# Side-chain changes in a minibinder for a Bet v I/Major latex protein domain

The target is a Bet v I/Major latex protein domain-containing protein from Malvaceae.

Target sequence, possibly one domain of the full protein: MAQLAKLEFQSEIRASADKVYDIFRRKMYLMPTICPQVVKDVKLVKGDWETPGSVRVWKYVAGNSESVRETVEAVDDRNKTVTFDALDGDVAKYYKTFKASVCVTANGQKSLAKWTLIYEKMNPNIPDPDRYLEIASVFNKSVEAYLLK

Starting minibinder: EEYIFLYYFKYDEEGILIITIKYSKDKDIKALDKAIENAKKAVKELKDPNNKKRAESALKRMEELKKKYQ

Modelled complex:
């Protein structure tokens, strides 16, 4: 029986799939501006913002102030999907594996952005990562607000 | 602005439980009924205590939401 689990959240964004995907795929440096109540800082420490394998350090709020170092593990531009893998940080205190994948699909002139958290707990007493999924929901709303300006 | 929450429980092809949360501004009671039935099945069939507890919580939340719209 696998210990690996997934949580998914999706919501509509009133912007085209190309514009939404471009933010998540290439422009995450905008997140402190787009979503300042959650994202306090994001810094590139290896690679660039468009190349898979780049490494970023985020400072953010998930209940408490936290930090994570992550890499862009996989990119599928055809299906507008990008997967981020947590390398270390506060998340790694609780999860042996923690990945976030976002897939953006067209819905007419709007889009659906689906976030999948893929994780494995350090032990059974660790809660599921609902608080990080809440961040994903805020990301969708904040990107929508940014693009509607 | 009032939203409904739809929780779905499904195993993927690798046997990993996926819990999907969908927010909707549309008060689609038929979709809510389907989600409630899926959650009832999950409560009955899931073996892992933590997953079972999550299904029970989601079911309770959706049933409370349904009463609000009756």
């Amino acid at each position: 029986m696998a210990q690996l689990a997934k949580l998914e959240f999706q919501s509509e964004i009133r912007a085209s799939a190309d514009k939404v995907y471009d933010i998540f795929r290439r422009k995450m440096y905008l997140m402190p501006t787009i979503c300042p109540q959650v994202v306090k800082d994001v810094k590139l420490v290896k690679g660039d913002w468009e190349t898979p394998g780049s490494v970023r350090v985020w400072k953010y709020v998930a209940g408490n102030s936290e930090s994570v170092r992550e890499t862009v593990e996989a990119v599928d531009d055809r299906n507008k999907t990008v997967t981020f893998d947590a390398l270390d940080g506060d998340v790694a205190k609780y999860y042996k594996t923690f990945k976030a994948s976002v897939c953006v699909t067209a819905n007419g002139q709007k889009s659906l952005a689906k976030w999948t958290l893929i994780y494995e707990k350090m032990n059974p007493n660790i809660p599921d990562p609902d608080r990080y999924l809440e961040i994903a929901s805020v990301f969708n709303k904040s990107v929508e607000a940014y693009l509607l300006k | 602005e009032e939203y409904i929450f739809l929780y779905y429980f499904k195993y993927d092809e690798e046997g990993i439980l996926i819990i999907t949360i969908k927010y909707s501004k549309d008060k689609d009671i038929k979709a809510l009924d389907k989600a409630i039935e899926n959650a009832k099945k999950a409560v009955k069939e899931l073996k892992d205590p933590n997953n079972k507890k999550r299904a029970e919580s989601a079911l309770k939340r959706m049933e409370e939401l349904k009463k609000k719209y009756q």

Every structure and effect reported here is computed rather than measured.

## Step 1: Arg54Met

Arg54, in the binder's second helix, packs against target Asp128 and forms salt bridges with both Asp128 and Asp130. Arg54Met leaves the design a weaker binder in the prediction. The variant has no reliable placement on the target, so its contacts cannot be read. Methionine is long and flexible but uncharged, which suggests that reach alone does not satisfy these aspartates. The starting design remains the current lead.

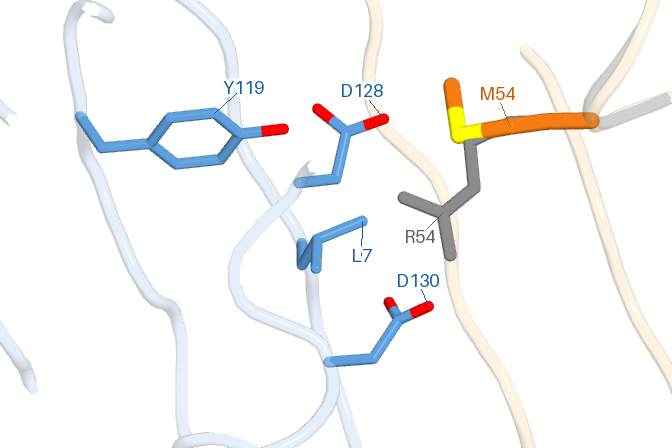
Arg54Met laid onto the earlier design's pose near target Leu7, Tyr119, Asp128 and Asp130, with the old side chain gray, the new one orange and target residues blue. Throughout, dashed lines are the polar contacts of just the one model drawn; the text counts only contacts that most of the models share.

## Step 2: Asp12Asn

Asp12, on the binder's first strand, forms a salt bridge with target Lys6. Under Asp12Asn, predicted affinity moves downward, and the binding arrangement becomes uncertain. Asparagine keeps nearly the same shape while giving up the negative charge, so the lost attraction to the lysine is the likely cause. Asp12 stays.

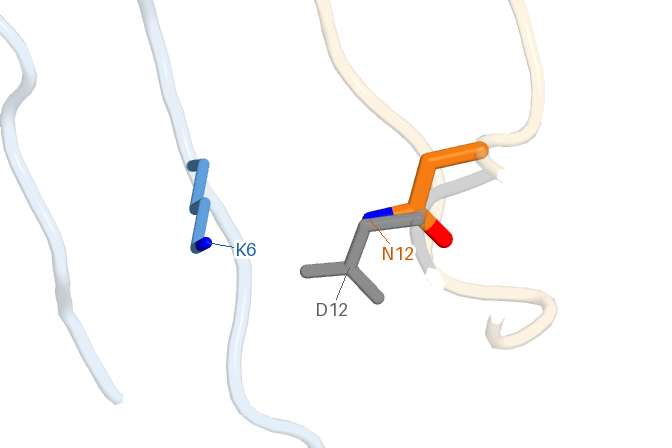
Asp12Asn with target Lys6.

## Step 3: Glu63Gln

Glu63 lies in the binder's second helix and has no lasting contact with the target. In silico, the Glu63Gln variant's affinity improves over the current lead. Gln63 makes no lasting contact either, so the contacts do not explain the gain, though removing a negative charge might act indirectly. This variant becomes the current lead.

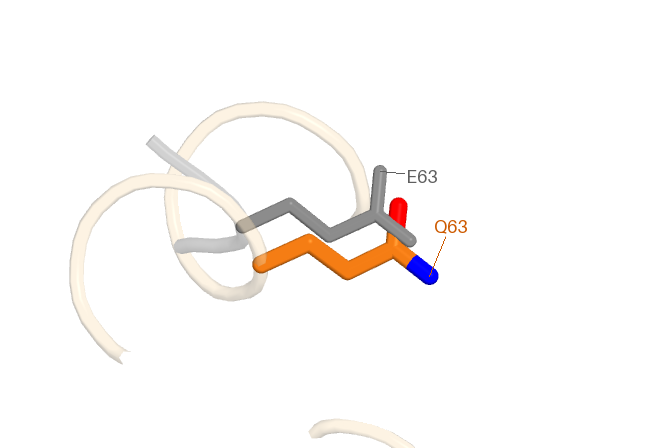
Glu63Gln, with no target residue close enough to be drawn.

## Step 4: Ile21Met

Ile21, on the binder's second strand, makes backbone hydrogen bonds with target Glu8 and Gln10, pairing one strand with another. Ile21Met yields what is predicted to be a weaker binder, with no dependable docked structure. Methionine can make the same backbone bonds, but it lacks isoleucine's branch at the beta carbon. Such branching favors an extended backbone and may help hold the pairing together. The lead keeps Ile21.

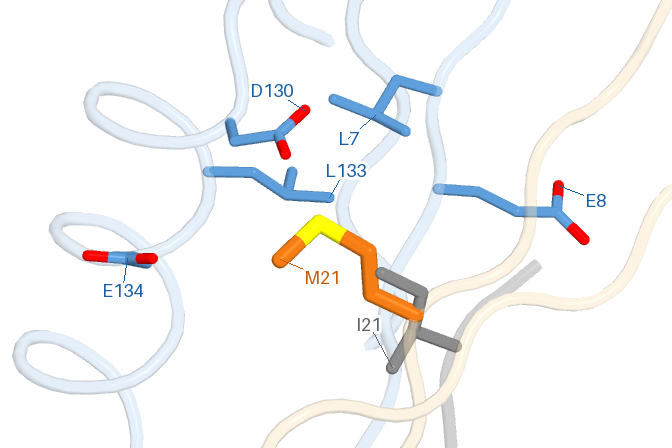
Ile21Met with target Leu7, Glu8, Asp130, Leu133 and Glu134.

## Step 5: Asn50Leu

Asn50, in the binder's second helix, hydrogen-bonds to target Asp128. Under Asn50Leu, computed affinity moves sharply downward, and the position of the binder is left unresolved. Leucine is similar in size but has no side-chain hydrogen-bond donor. It probably deprives the aspartate of a partner while placing a nonpolar group beside its charge. Asn50 is retained.

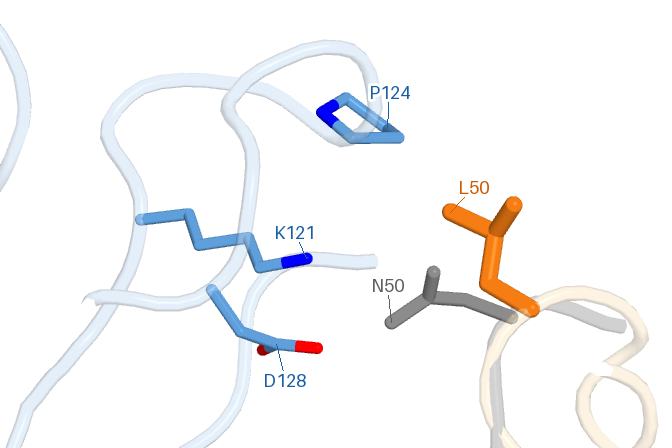
Asn50Leu laid onto the earlier design's pose near target Lys121, Pro124 and Asp128.

## Step 6: Lys10Arg

Lys10, on the binder's first strand, does not consistently touch the target. In silico, the Lys10Arg variant's affinity is on par with the current lead. Arg10 does form a salt bridge with target Glu8. An added ion pair need not bring a net gain, perhaps because ordering a long side chain and displacing water offset the attraction. The substitution is not carried forward.

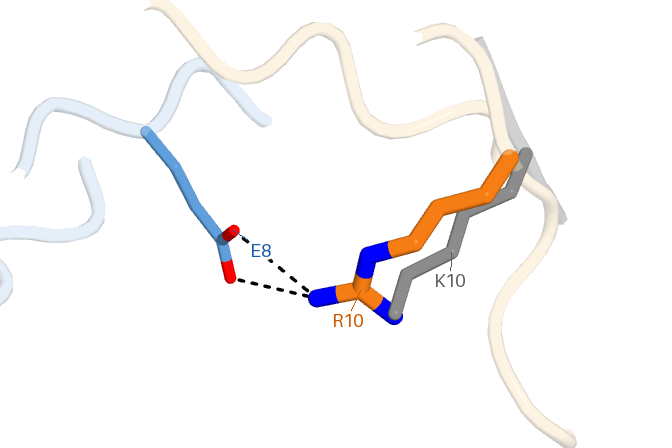
Lys10Arg with target Glu8.

## Step 7: Arg54Gln

In the current lead, binder Arg54 still rests against target Asp128 and pairs its charge with Asp128 and Asp130. Arg54Gln makes for a much weaker predicted binder, and no trustworthy complex emerges. Glutamine can donate hydrogen bonds, but it is shorter than arginine and neutral. Polarity alone appears to be a poor replacement for a positive charge here, and Arg54 stays.

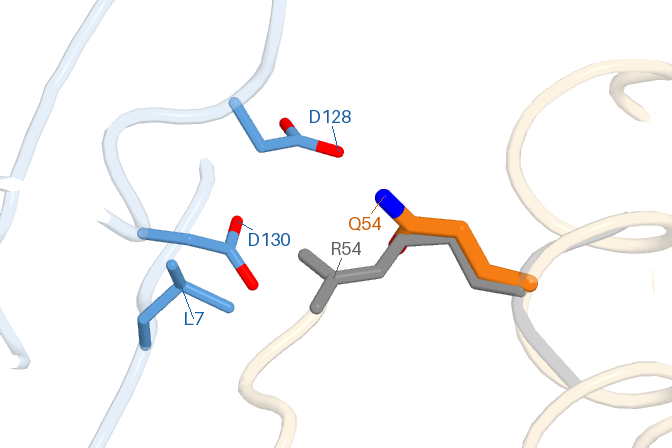
Arg54Gln laid onto the earlier design's pose near target Leu7, Asp128 and Asp130.

## Step 8: Asp12Gln

This substitution returns to binder Asp12, the salt-bridge partner of target Lys6. Under Asp12Gln, modelled affinity falls steeply, and the binder cannot be placed with confidence. Both neutral amides tried here lose ground, which points to the missing charge. Glutamine's extra length may also fit the site poorly. The lead is unchanged.

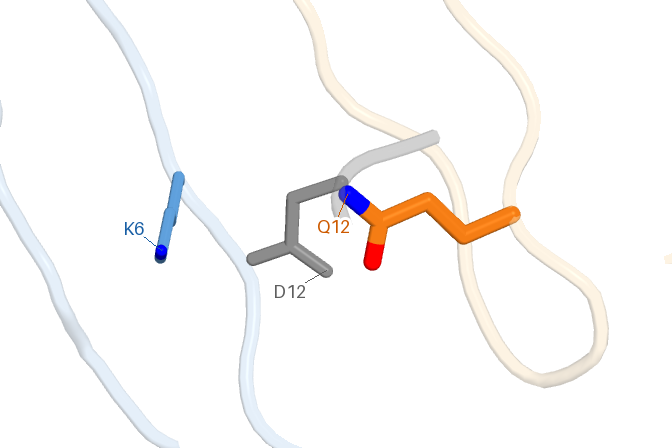
Asp12Gln with target Lys6.

## Step 9: Arg54Ala

Here alanine takes the place of binder Arg54, which bridges target Asp128 and Asp130. In silico, the Arg54Ala variant's affinity declines greatly relative to the current lead, and its docking is uncertain. Alanine suits a helix well, so lost interactions are a likelier explanation than a damaged helix. Methionine, glutamine and alanine differ in size and polarity, but all lack the positive charge. Arg54 is kept.

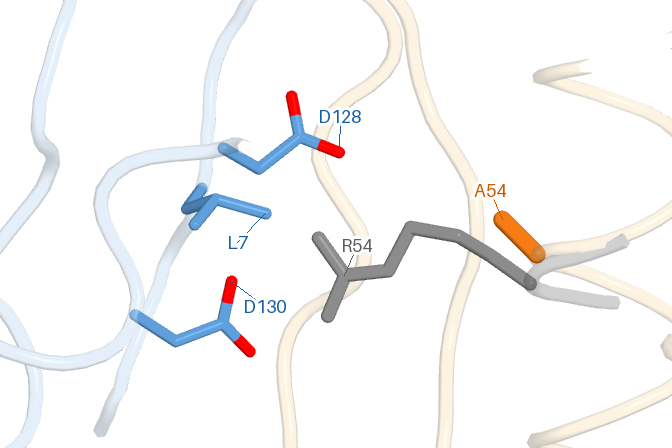
Arg54Ala laid onto the earlier design's pose near target Leu7, Asp128 and Asp130.

## Step 10: Ile16Pro

Ile16, on the binder's second strand, lies against target Leu4, Ala5 and Lys6. Ile16Pro leaves the design a far weaker binder by prediction, without a well-defined binding mode. Proline has no backbone NH, and its ring restricts the backbone to angles that suit strands poorly. It may both distort this strand and remove isoleucine's packing. Ile16 remains.

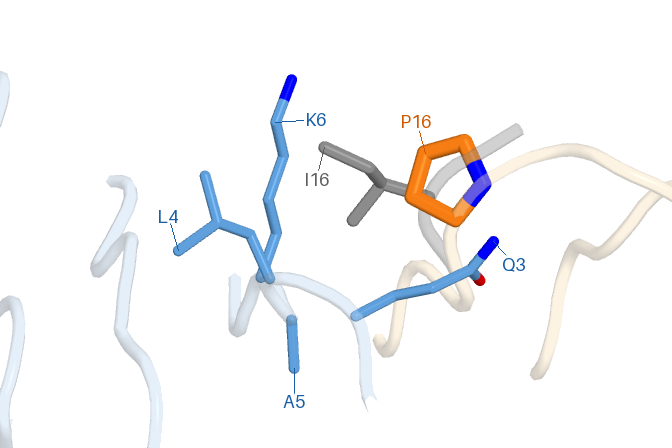
Ile16Pro with target Gln3, Leu4, Ala5 and Lys6.

## Step 11: Ile18Phe

Ile18, further along that binder strand, packs against target Lys6 and Glu8, charged residues that also offer nonpolar stems. Under Ile18Phe, expected affinity drops markedly, and no convincing arrangement of the two chains is found. Phenylalanine is hydrophobic too, so shape is the likelier problem: a broad, rigid ring may not fit where a compact branched chain does. The lead keeps Ile18.

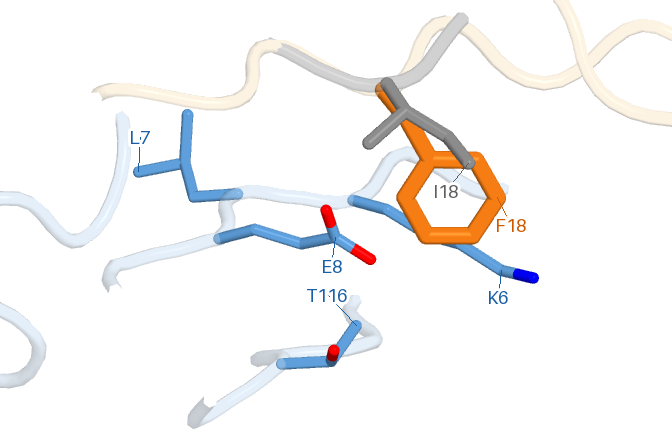
Ile18Phe laid onto the earlier design's pose near target Lys6, Leu7, Glu8 and Thr116.

## Step 12: Ile21Leu

Binder Ile21, whose backbone bonds to target Glu8 and Gln10, now changes to its isomer. In silico, the Ile21Leu variant's affinity declines relative to the current lead, and its contacts are too uncertain to describe. Leucine has the same atoms but branches one carbon further out. Together with the methionine result, this suggests that beta branching matters here beyond hydrophobicity alone. Ile21 stays.

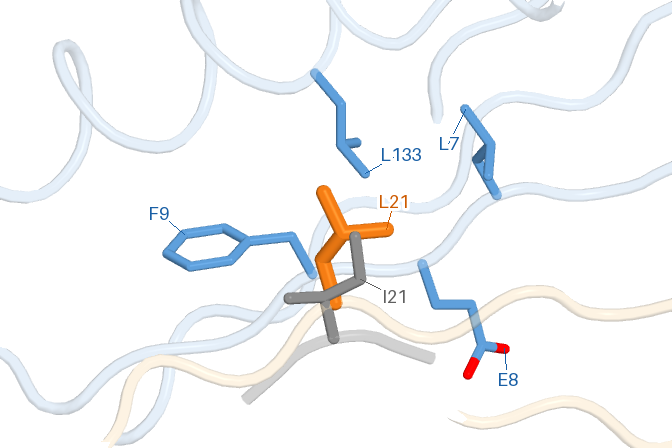
Ile21Leu with target Leu7, Glu8, Phe9 and Leu133.

## Step 13: Lys22Tyr

Lys22, on the binder's second strand, leans against target Gln10. Lys22Tyr leaves the design an about equally good binder in the prediction. Tyr22 also packs against Gln10, and binder Ile21 picks up contact with target Phe9. The ring seems to do much the same job as the lysine, and the extra packing brings no clear benefit. The substitution is not adopted.

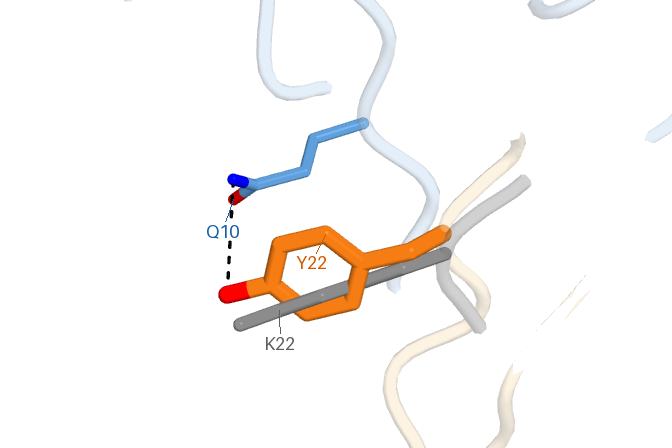
Lys22Tyr with target Gln10.

## Step 14: Tyr23Phe

Tyr23, also on the binder's second strand, packs against target Phe9. Under Tyr23Phe, predicted affinity moves downward, and the complex is no longer well determined. Only the hydroxyl is removed, so that group may help a ring sit at this site. Tyr23 shows no hydrogen bond to the target in the lead, however, so the contacts leave the loss unexplained. The lead is unchanged.

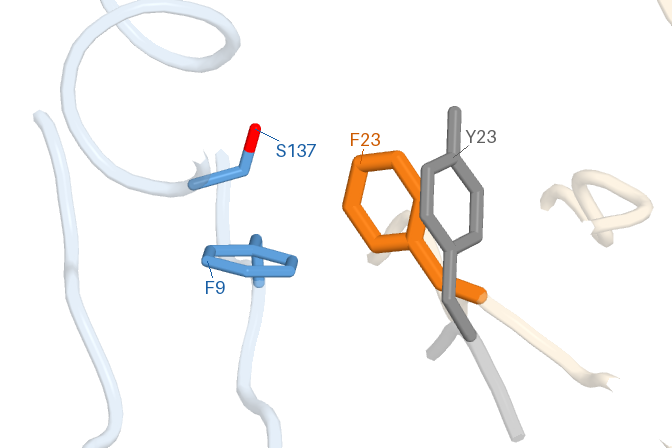
Tyr23Phe with target Phe9 and Ser137.

## Step 15: Tyr23Trp

Tryptophan now replaces binder Tyr23, the ring that rests on target Phe9. In silico, the Tyr23Trp variant's affinity declines relative to the current lead, with no reliable bound geometry. The larger ring system may be hard to accommodate, and like phenylalanine it lacks the hydroxyl. An aromatic side chain as such is apparently not enough here. This variant is set aside.

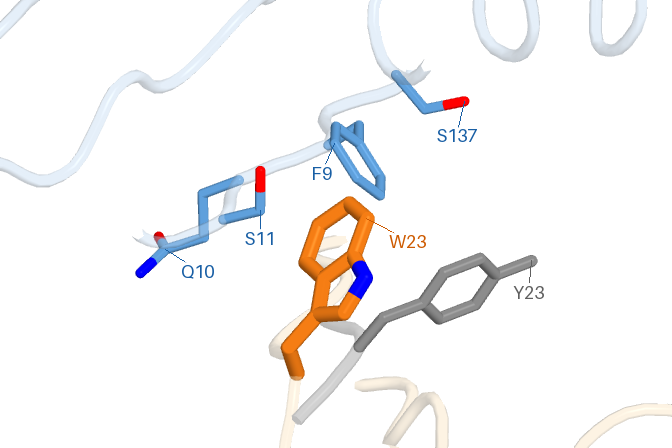
Tyr23Trp laid onto the earlier design's pose near target Phe9, Gln10, Ser11 and Ser137.

## Step 16: Lys22Gln

Binder Lys22 touches target Gln10 through packing alone. Lys22Gln leaves the design a much stronger binder in the prediction, and it becomes the current lead.

Gln22 keeps the packing and adds a hydrogen bond to Gln10, as suits two amides that can each donate and accept. Nearby, binder Thr20 gains packing with Gln10, Ile21 with target Phe9, and Tyr23 forms a backbone hydrogen bond with Gln10. Binder Arg54 loses its packing against Asp128 but keeps its salt bridges. The gain plausibly comes from longer strand pairing and a closer fit around Gln10. The Ile21 contact alone is an unlikely cause, since it also appears with Tyr22.

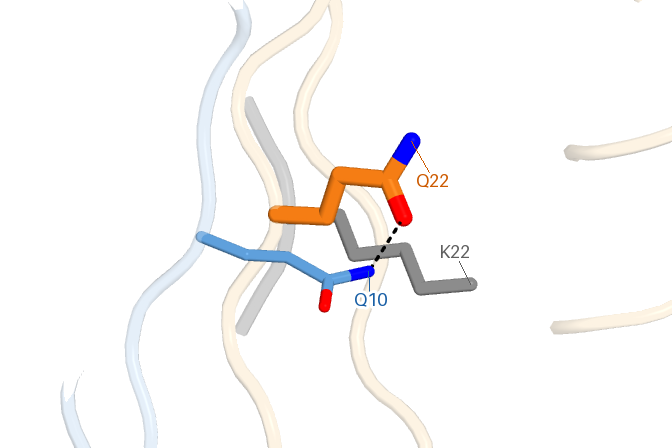
Lys22Gln with target Gln10.

## Step 17: Tyr23Gly

In the current lead, binder Tyr23 both packs against target Phe9 and makes a backbone hydrogen bond with Gln10. Under Tyr23Gly, computed affinity moves upward, and this variant takes over as the lead.

Gly23 keeps the backbone bond. Binder Tyr3 now packs against target Phe9 and Ser11 and hydrogen-bonds to Ser11. Removing one ring seems to make room for another, better placed one, which neither phenylalanine nor tryptophan at position 23 would allow. Those two were tried before Gln22 was present, so the comparison is imperfect.

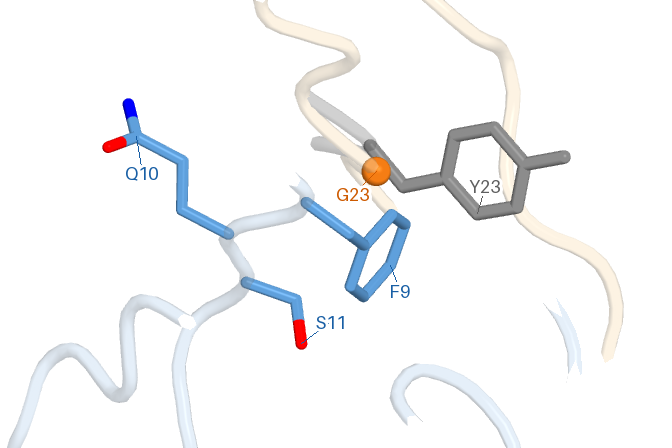
Tyr23Gly with target Phe9, Gln10 and Ser11.

## Step 18: Thr20Ser

Thr20, on the binder's second strand, hydrogen-bonds to target Glu8 and packs against Glu8 and Gln10. In silico, the Thr20Ser variant's affinity roughly matches that of the current lead. Ser20 keeps both interactions with Glu8 but no longer touches Gln10. Binder Gln22 loses its hydrogen bond to Gln10, while binder Lys10 gains a salt bridge with Glu8. These changes may offset one another, or each may count for little. Thr20 stays.

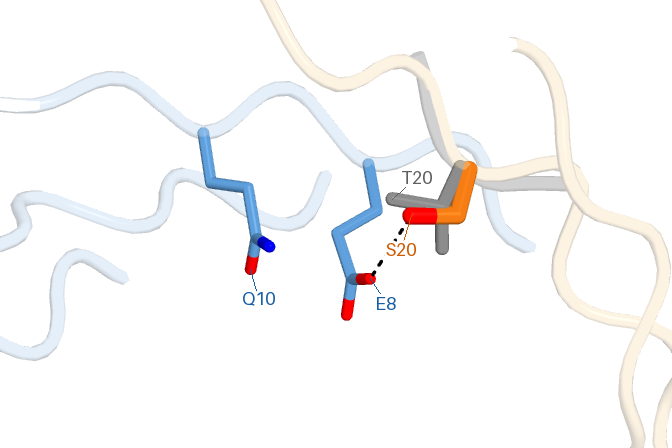
Thr20Ser with target Glu8 and Gln10.

## The resulting design

The best design overall is the lead from step 17, carrying Glu63Gln, Lys22Gln and Tyr23Gly. It is predicted to bind far better than the starting design, and its interface is modelled with confidence.

Final sequence: EEYIFLYYFKYDEEGILIITIQGSKDKDIKALDKAIENAKKAVKELKDPNNKKRAESALKRMQELKKKYQ

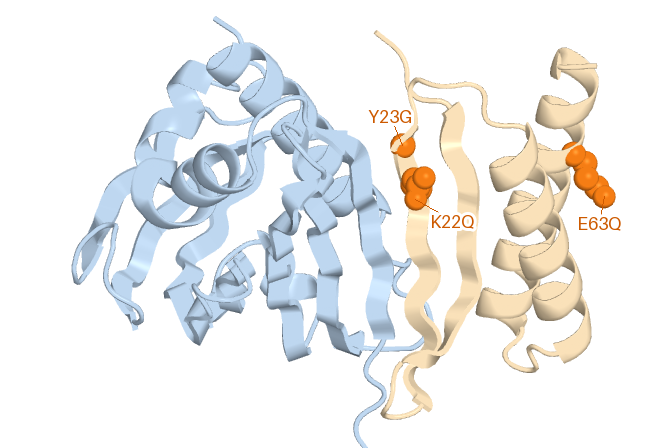
The whole final complex, with the target pale blue, the binder pale orange and the side chains that differ from the start as orange spheres.

## What this target wants from a binder

The predictions favor a binder strand paired along target Lys6 to Gln10, with backbone hydrogen bonds from binder positions 19, 21 and 23. Isoleucine is preferred over the replacements tried at 16, 18 and 21, with Ile21 packing against target Phe9 and Leu133 in the final design. Position 20 accepts either threonine or serine beside Glu8. Glutamine at 22 suits target Gln10, and glycine at 23 appears to let binder Tyr3 reach target Phe9, Ser11 and Lys141, with binder Phe5 also touching target Phe9.

Around that strand, the predictions favor matched charges and hydrogen bonds: a negative side chain at 12 for target Lys6, arginine at 54 for Asp128 and Asp130, and a donor such as asparagine at 50 for Asp128. Binder Glu1 and Lys25 form salt bridges with target Arg14 and Glu144 respectively, though Lys25 also sits near the like charge of Arg14, and neither position was varied. Away from the interface, glutamine is favored over glutamate at 63 for reasons that remain unclear.

The changes to avoid, on these predictions, are neutral residues at 12 or 54, leucine at 50, proline at 16, phenylalanine at 18, leucine or methionine at 21, and bulky rings at 23.